Our target was a bacterial 2-dehydro-3-deoxy-phosphogluconate aldolase, with this sequence: MFPTELQTKLKETAIIAVLVIDDAKRAVPLAKCLLRGGVDAIELTLRTDAALDALRAIRQEVPEMLAGIGTILTTQQIDEVVAAEAAFGVAPGLNRRIVEYAQDKGLPFGPGIATPSDIEQGLELGCQTLKFFPAETSGGLSHLKSMAGPYPHLGIDFIPLGGLNAQNMESYVASPLISAIGGSWIAKRDLIAASNWDQIEANAREARQIVTATRG

We began with this 93-residue minibinder: GLSEEERDEIIALRREQQAYRNFVANLRQVTENNVARQEGLIATGEGGSPDLIRSIEQYQQLQLRNLDERHRRRQREIREESRERERERRRRQ

Predicted complex (target, then binder):
């Protein structure tokens, strides 16, 4: 369950930069350039050994960044993520054991969903914030609207991820179903590895400008 | 007095109880917010219905029932882990 303060922060920021970091030394410069561009929330993926060290460095040096962890697949990873003080966790799918373990450890956790059955299972587990993944290849916003149509009275927040970019993000951002969008295009892995902070900052600024124009 | 395993068990059970209470409070707050939204729509004639309010409340009961079952399961797990650690310590002595 995402606490109310976290839900509010996610809705206000509206953008989560999804990051694959190969070298933890780049974490702090990356977080700072994202902030300069107006992106103050990130999801560090557990696809590299550097992710937890990157999280720790950002938590210490850039505390204004809302830093979560993605691709959580095991209970051991939850223990590690909690010890590193992640603000939230997400997964690509819905695994009941993983959701329950995260909740037991006090980690705000959003499981991934793509079907009405996934939504209902997430709600039964007490999850009110759900990751819609993979968004574009599952049919995009149109599919999400159809799938969520029976449940508007239950107050679900969705975070789409997968195939989003500057050209298609506006419609998601405009929808009341969407808390925040997730996207790796803002800070692609190769841009991080090249320390191309200017391009990452420009991408973040563009995404921020679209949100501001859409949500006011 | 209490063994190390017994003290750790007490601490773990207290943490589990606090986490359970916090989660219940959060679920109740979500329900209150959803019900209030429907009541507002009904009052202004802009939509809403008593059927939707009943649906919100029924869903909360399902969520609370699931959470209670999980809470009881977690308490059993904590106690069993403590007993297993105590058995292992005794075997080494």
């Amino acid at each position: 369950m995402f606490p109310t303060e976290l839900q509010t922060k996610l809705k206000e920021t509206a953008i989560i930069a999804v990051l694959v970091i190969d070298d933890a030394k780049r974490a702090v410069p990356l977080a700072k350039c994202l902030l300069r561009g107006g992106v103050d929330a990130i999801e560090l993926t557990l696809r590299t050994d550097a992710a937890l060290d990157a999280l720790r460095a950002i938590r210490q040096e850039v505390p204004e960044m809302l830093a979560g962890i993605g691709t959580i697949l095991t209970t051991q990873q939850i223990d590690e993520v909690v010890a590193a003080e992640a603000a939230f966790g997400v997964a690509p799918g819905l695994n009941r054991r993983i959701v329950e373990y995260a909740q037991d450890k006090g980690l705000p956790f959003g499981p991934g969903i793509a079907t009405p059955s996934d939504i209902e299972q997430g709600l039964e587990l007490g999850c009110q914030t759900l990751k819609f993944f993979p968004a574009e290849t599952s049919g995009g916003l149109s599919h999400l609207k159809s799938m969520a149509g029976p449940y508007p009275h239950l107050g679900i927040d969705f975070i789409p991820l997968g195939g989003l970019n500057a050209q298609n993000m506006e419609s998601y951002v405009a929808s009341p179903l969407i808390s925040a969008i997730g996207g790796s295009w803002i800070a692609k892995r190769d841009l991080i590895a090249a320390s191309n902070w200017d391009q990452i900052e420009a991408n973040a600024r563009e995404a921020r400008q679209i949100v501001t124009a859409t949500r006011g | 007095g209490l063994s190390e395993e017994e003290r750790d068990e007490i601490i773990a059970l207290r943490r589990e109880q606090q986490a359970y209470r916090n989660f219940v409070a959060n679920l109740r707050q979500v329900t209150e917010n959803n019900v209030a939204r429907q009541e507002g729509l009904i009052a202004t004639g802009e939509g809403g219905s008593p059927d939707l309010i009943r649906s919100i409340e029924q869903y909360q009961q399902l969520q609370l029932r699931n959470l209670d079952e999980r809470h009881r399961r977690r308490q059993r797990e904590i106690r069993e882990e403590s007993r297993e650690r105590e058995r292992e310590r005794r075997r080494r002595q």

The site took in the target's N-terminus, helical stretches around Gln103 and Leu123, and a patch at His153 and Leu154. The binder's first helix laid Phe23, Asn26, Leu27 and Val30 against target Met1. Its second helix ran from target His153, past Leu123 and Glu124, to the acidic pair Glu100 and Asp104.

Every structure and outcome here was computed rather than measured. In each round, a script made substitutions in the best binder so far, which I'll call the baseline.

## Round 1: position 23

The predicted verdict on Phe23 to Ser was reduced binding. The phenylalanine, on the first helix, had rested against target Met1, Gln103 and Gly126, and the serine variant could not be placed reliably on the target. Serine was probably too small to fill that space. We kept the starting design.

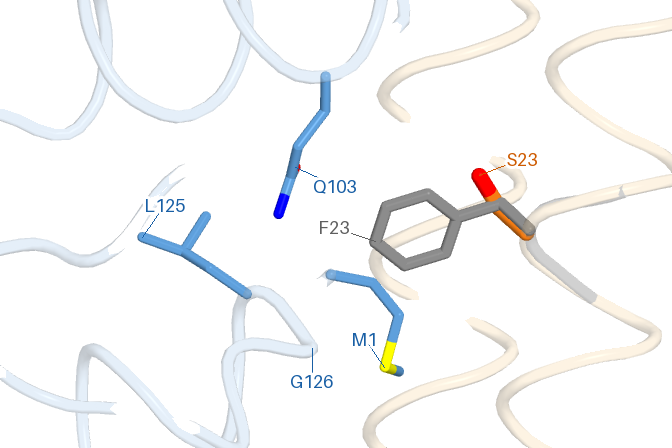
Phe23 to Ser, overlaid on the baseline's pose, with the old side chain in gray, the new one in orange, and target Met1, Gln103 and Gly126 in blue. Throughout, dashed lines are the polar contacts of just the one model drawn; a bond that most other predictions lack is treated as absent in the text.

## Round 2: positions 23 and 70

Following Phe23 to Leu and Arg70 to Glu, the modelled complex was less stable, and both were dropped. The variant had no dependable pose to inspect. Binder Arg70, on the second helix, had hydrogen-bonded to target Gln103 and formed a salt bridge with Asp104, so a glutamate there may have been repelled. Losing the ring at position 23 could also have contributed.

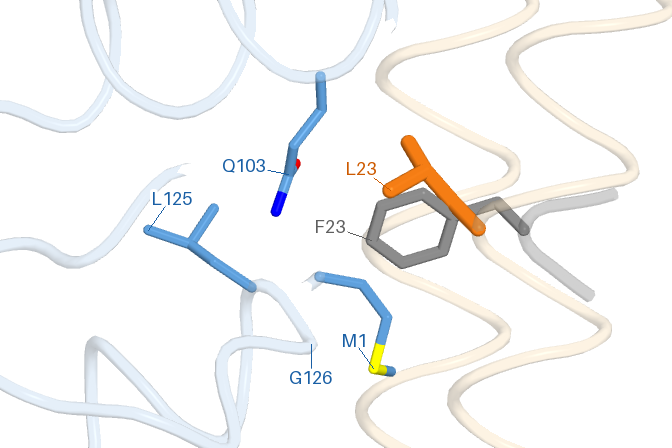
Phe23 to Leu, overlaid on the baseline's pose, near target Met1, Gln103 and Gly126.

## Round 3: position 55

The sequence containing Ser55 to Gln was predicted to bind about as tightly as the baseline. Both side chains hydrogen-bonded from the second helix to target His153, so the extra length apparently added nothing. Serine stayed.

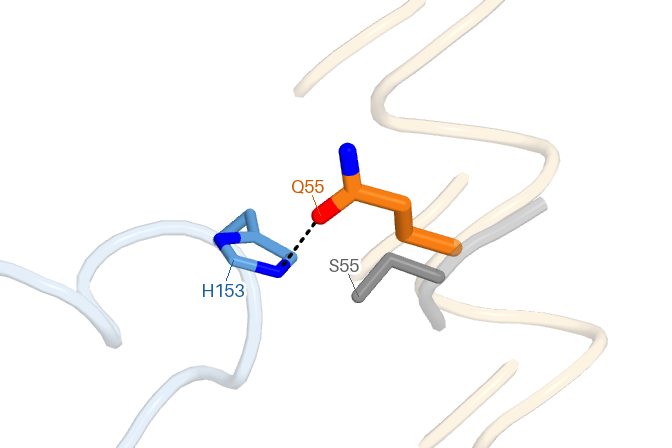
Ser55 to Gln beside target His153.

## Round 4: positions 23 and 33

For Phe23 to Asn together with Asn33 to Arg, the computed verdict was greatly improved binding. Binder Asn23 still lay against target Met1 and Gln103, though no longer Gly126. Further along the first helix, position 33 had lacked a steady partner, and arginine now hydrogen-bonded to target Gln7.

Other contacts changed too. Binder Ala19 met target Asp104, binder Gln29 bonded to target Thr4, and binder Gln63 reached target Gly126, while binder Tyr59 lost its bond to the backbone of target Glu120. The first helix may have become better anchored along its length, but we can't credit either substitution alone. Both entered the baseline.

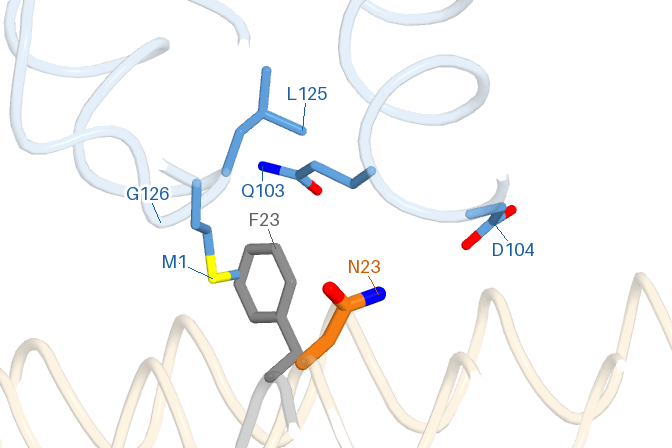
Phe23 to Asn among target Met1, Gln103, Asp104 and Gly126.

## Round 5: position 26

After Asn26 to Tyr, the predicted complex was about equally stable. This first-helix position kept its contact with target Met1, and the tyrosine also touched target Phe2 and hydrogen-bonded to its backbone. However, binder Gln29 lost its bond to target Thr4, which perhaps cancelled the gain. We retained asparagine.

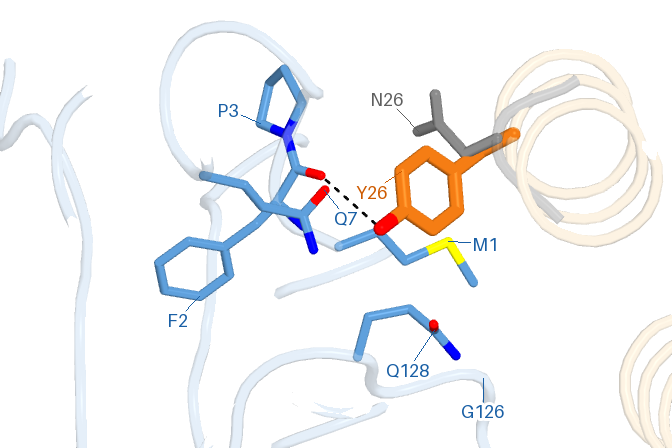
Asn26 to Tyr near target Met1, Phe2 and Pro3.

## Round 6: position 59

The sequence carrying Tyr59 to Leu was predicted to bind more tightly, and it became the baseline. Both residues sat on the second helix against target Leu123 and Leu154. Remember that the tyrosine had already lost its hydrogen bond, so a compact aliphatic side chain may simply have fitted those two leucines better. Elsewhere, binder Asn26 gained a bond to the backbone of target Phe2, and binder Arg74 came near the similarly charged target Lys105.

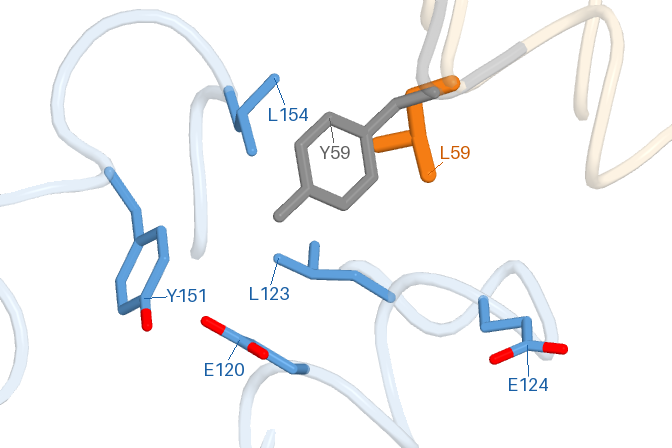
Tyr59 to Leu with target Glu120, Leu123 and Leu154.

## Round 7: positions 55 and 86

The modelled verdict on Ser55 to Gln with Glu86 to Ala, both on the second helix, was essentially unchanged binding. Glutamine again preserved the bond to target His153, and position 86 had no lasting contact either way. Binder Arg74 was no longer close to target Lys105, with no evident benefit. Neither substitution was kept.

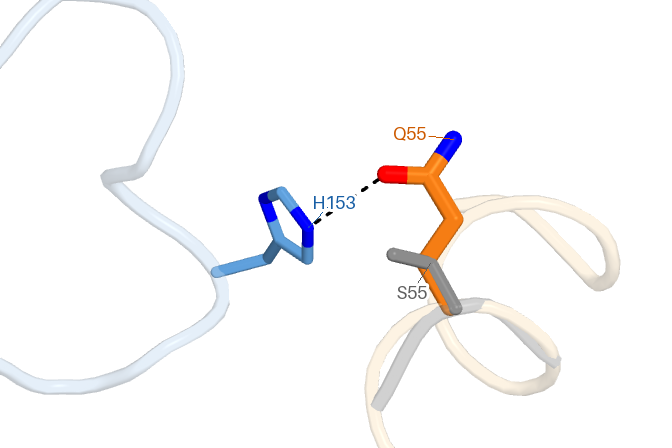
Ser55 to Gln next to target His153.

## Round 8: position 66

Following Asn66 to Lys, the computed complex was about as stable as before. On the second helix, a hydrogen bond to target Glu124 gave way to packing and a salt bridge with the same residue. Pairing charges means stripping some of their water, which may explain the even trade. The baseline stood.

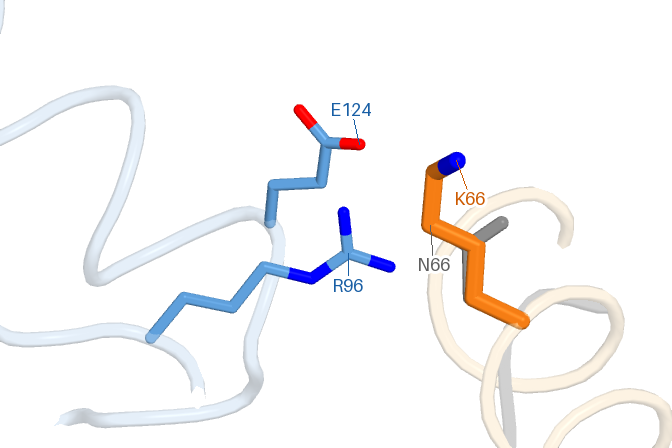
Asn66 to Lys near target Arg96 and Glu124.

## Round 9: position 37

With Arg37 to Asn, the binder was expected to hold the target with much the same tightness. The first-helix arginine had only grazed target Pro152, His153 and Gly155, and asparagine made no steady contact. The salt bridge from binder Arg73 to target Glu100 also disappeared, suggesting that neither arginine bore much load. We kept Arg37.

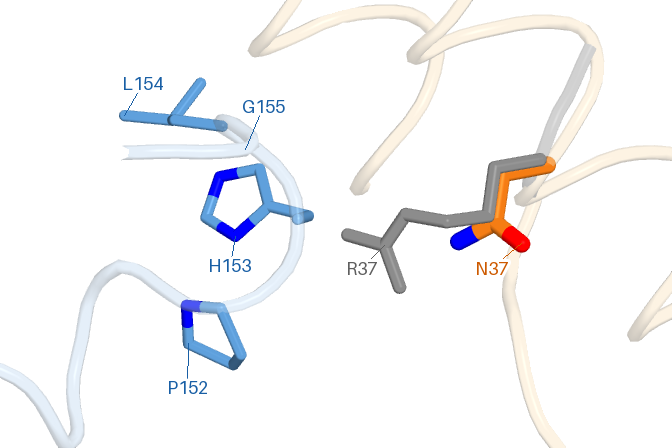
Arg37 to Asn beside target Pro152, His153 and Gly155.

## Round 10: position 59

The predicted verdict on Leu59 to Phe was reduced binding, so leucine stayed. The ring touched the same target residues, Leu123 and Leu154, but binder Gln63 lost contact with target Gly126. Leucine had now outranked both tyrosine and phenylalanine, which suggests that aromatic bulk fitted this patch less well, with or without a hydroxyl.

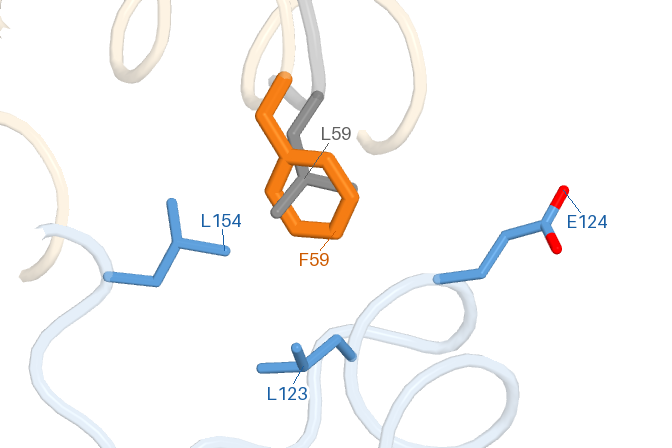
Leu59 to Phe with target Leu123, Glu124 and Leu154.

## Round 11: position 46

After Glu46 to Gln, the modelled complex was about equally stable, and the baseline was unchanged. Neither residue at this loop position engaged the target steadily, so its charge probably mattered little. Elsewhere, binder Arg70 gained packing against target Asp104, while binder Arg73 lost its salt bridge to target Glu100.

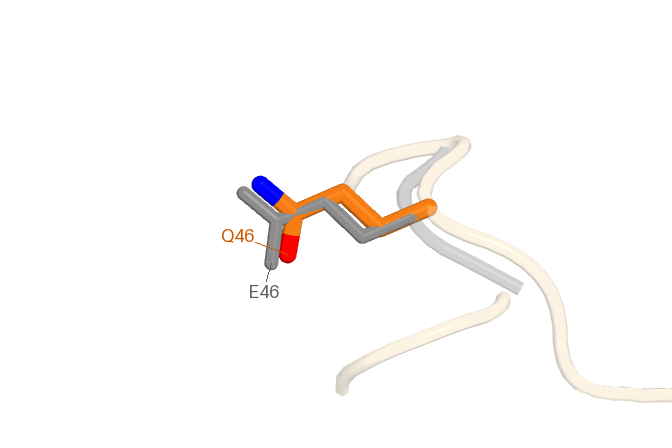
Glu46 to Gln, with no target residue near enough to draw.

## Round 12: position 16

The sequence containing Glu16 to Leu was computed to bind more tightly. The glutamate, on the first helix, had held a negative charge close to target Asp104, whereas leucine settled against that residue. Relief of repulsion is the likely explanation, perhaps helped by the new packing and by binder Arg74 no longer lying near target Lys105. The gain came despite losing the links from binder Ser55 and Arg73 to target His153 and Glu100, respectively. Leu16 joined the baseline.

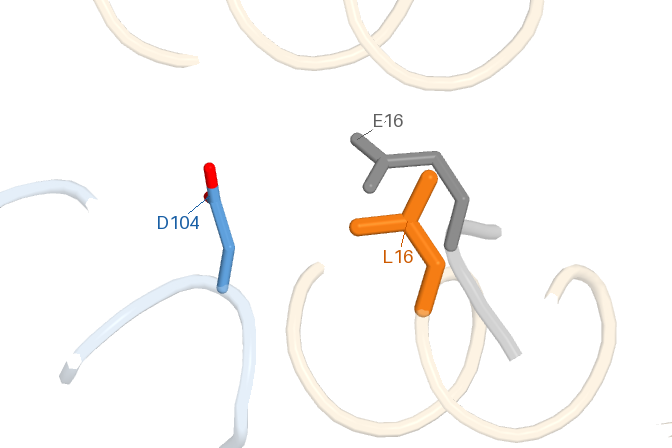
Glu16 to Leu beside target Asp104.

## Round 13: position 27

For Leu27 to Tyr, the computed verdict was reduced binding. Tyrosine kept this first-helix position's contacts with target Met1 and Gly126, and even added a hydrogen bond to the backbone of target Leu125. Binder Arg74 did return to the vicinity of target Lys105, but the contacts don't clearly explain the loss. We stayed with leucine.

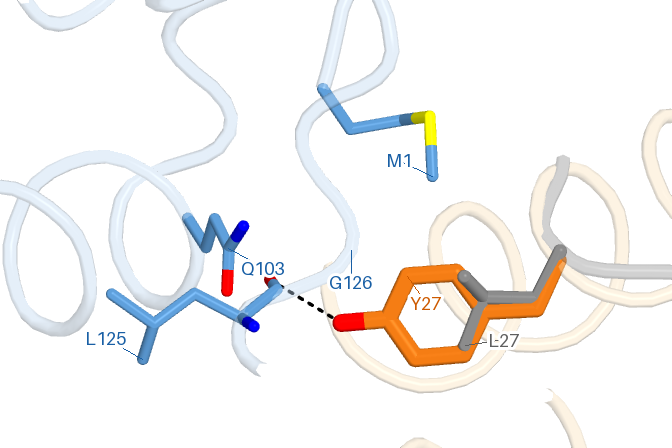
Leu27 to Tyr among target Met1, Leu125 and Gly126.

## Round 14: position 74

Following Arg74 to Ala, the predicted stability of the complex hardly moved. Either residue merely brushed target Asp104 from the second helix, so this position appeared peripheral. Arginine remained.

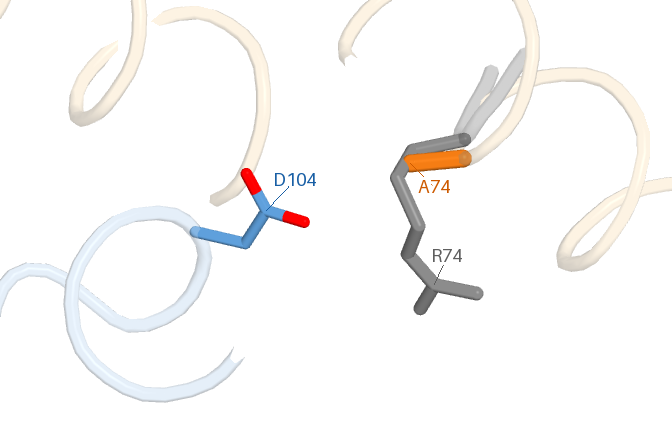
Arg74 to Ala near target Asp104.

## Round 15: position 23

The sequence carrying Asn23 to Gln was predicted to bind more loosely, and it was set aside. Both amides touched target Met1 and hydrogen-bonded to the backbone of target Gln103, and glutamine added packing against Gln103. Those contacts alone don't account for the result, though the longer side chain may have paid more to hold the same bond.

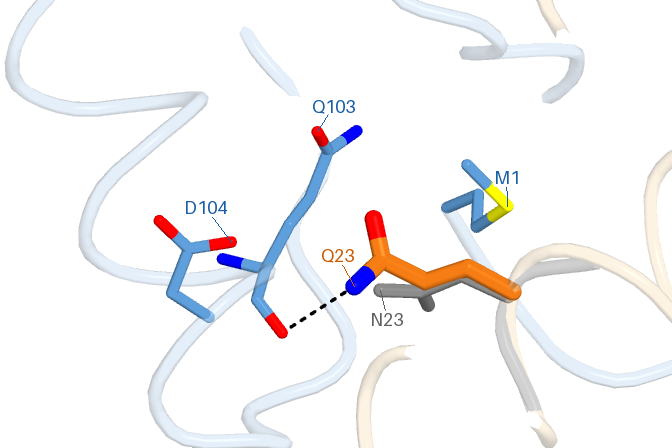
Asn23 to Gln with target Met1, Gln103 and Asp104.

## What the predictions favored

The best design was the baseline from round 12, with predicted binding far better than at the start. It carried Glu16 to Leu, Phe23 to Asn, Asn33 to Arg and Tyr59 to Leu: GLSEEERDEIIALRRLQQAYRNNVANLRQVTERNVARQEGLIATGEGGSPDLIRSIEQLQQLQLRNLDERHRRRQREIREESRERERERRRRQ

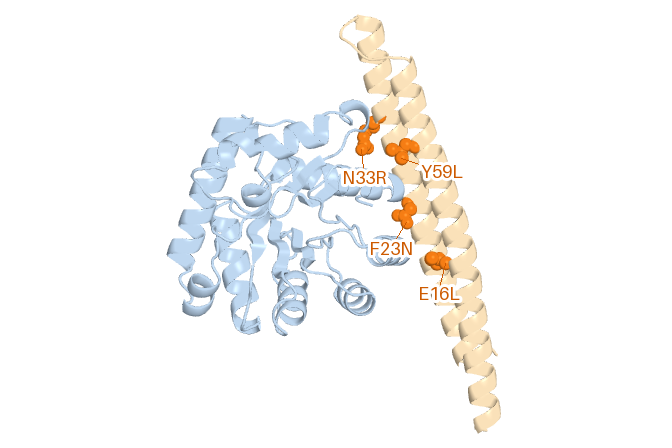
The whole final complex, with the target in pale blue, the binder in pale orange and side chains that differ from the start as orange spheres.

So what did this target want? On the binder's first helix, the predictions favored leucine over an acid at position 16, facing target Asp104. They also favored the combination of a short amide at 23, bonding to the backbone of target Gln103, and arginine at 33, reaching target Gln7. Between them, binder Asn26 and Leu27 covered target Met1.

On the second helix, they favored leucine at 59, against target Leu123 and Leu154. Binder Arg70 paired with target Glu100 and Asp104, so a positive charge looked suitable, although it was never changed alone. Binder Leu52 and Ile56 rested on target His153, and binder Asn34 and Gln63 bonded to the target's backbone, but these four went untested.

The predictions argued against serine or glutamine at 23, tyrosine at 27, aromatic rings at 59 and, more tentatively, an acid at 70. Larger side chains that added contacts at 23, 26 and 27 brought no predicted gain, so suitable size and charge appeared to matter more here than extra contacts.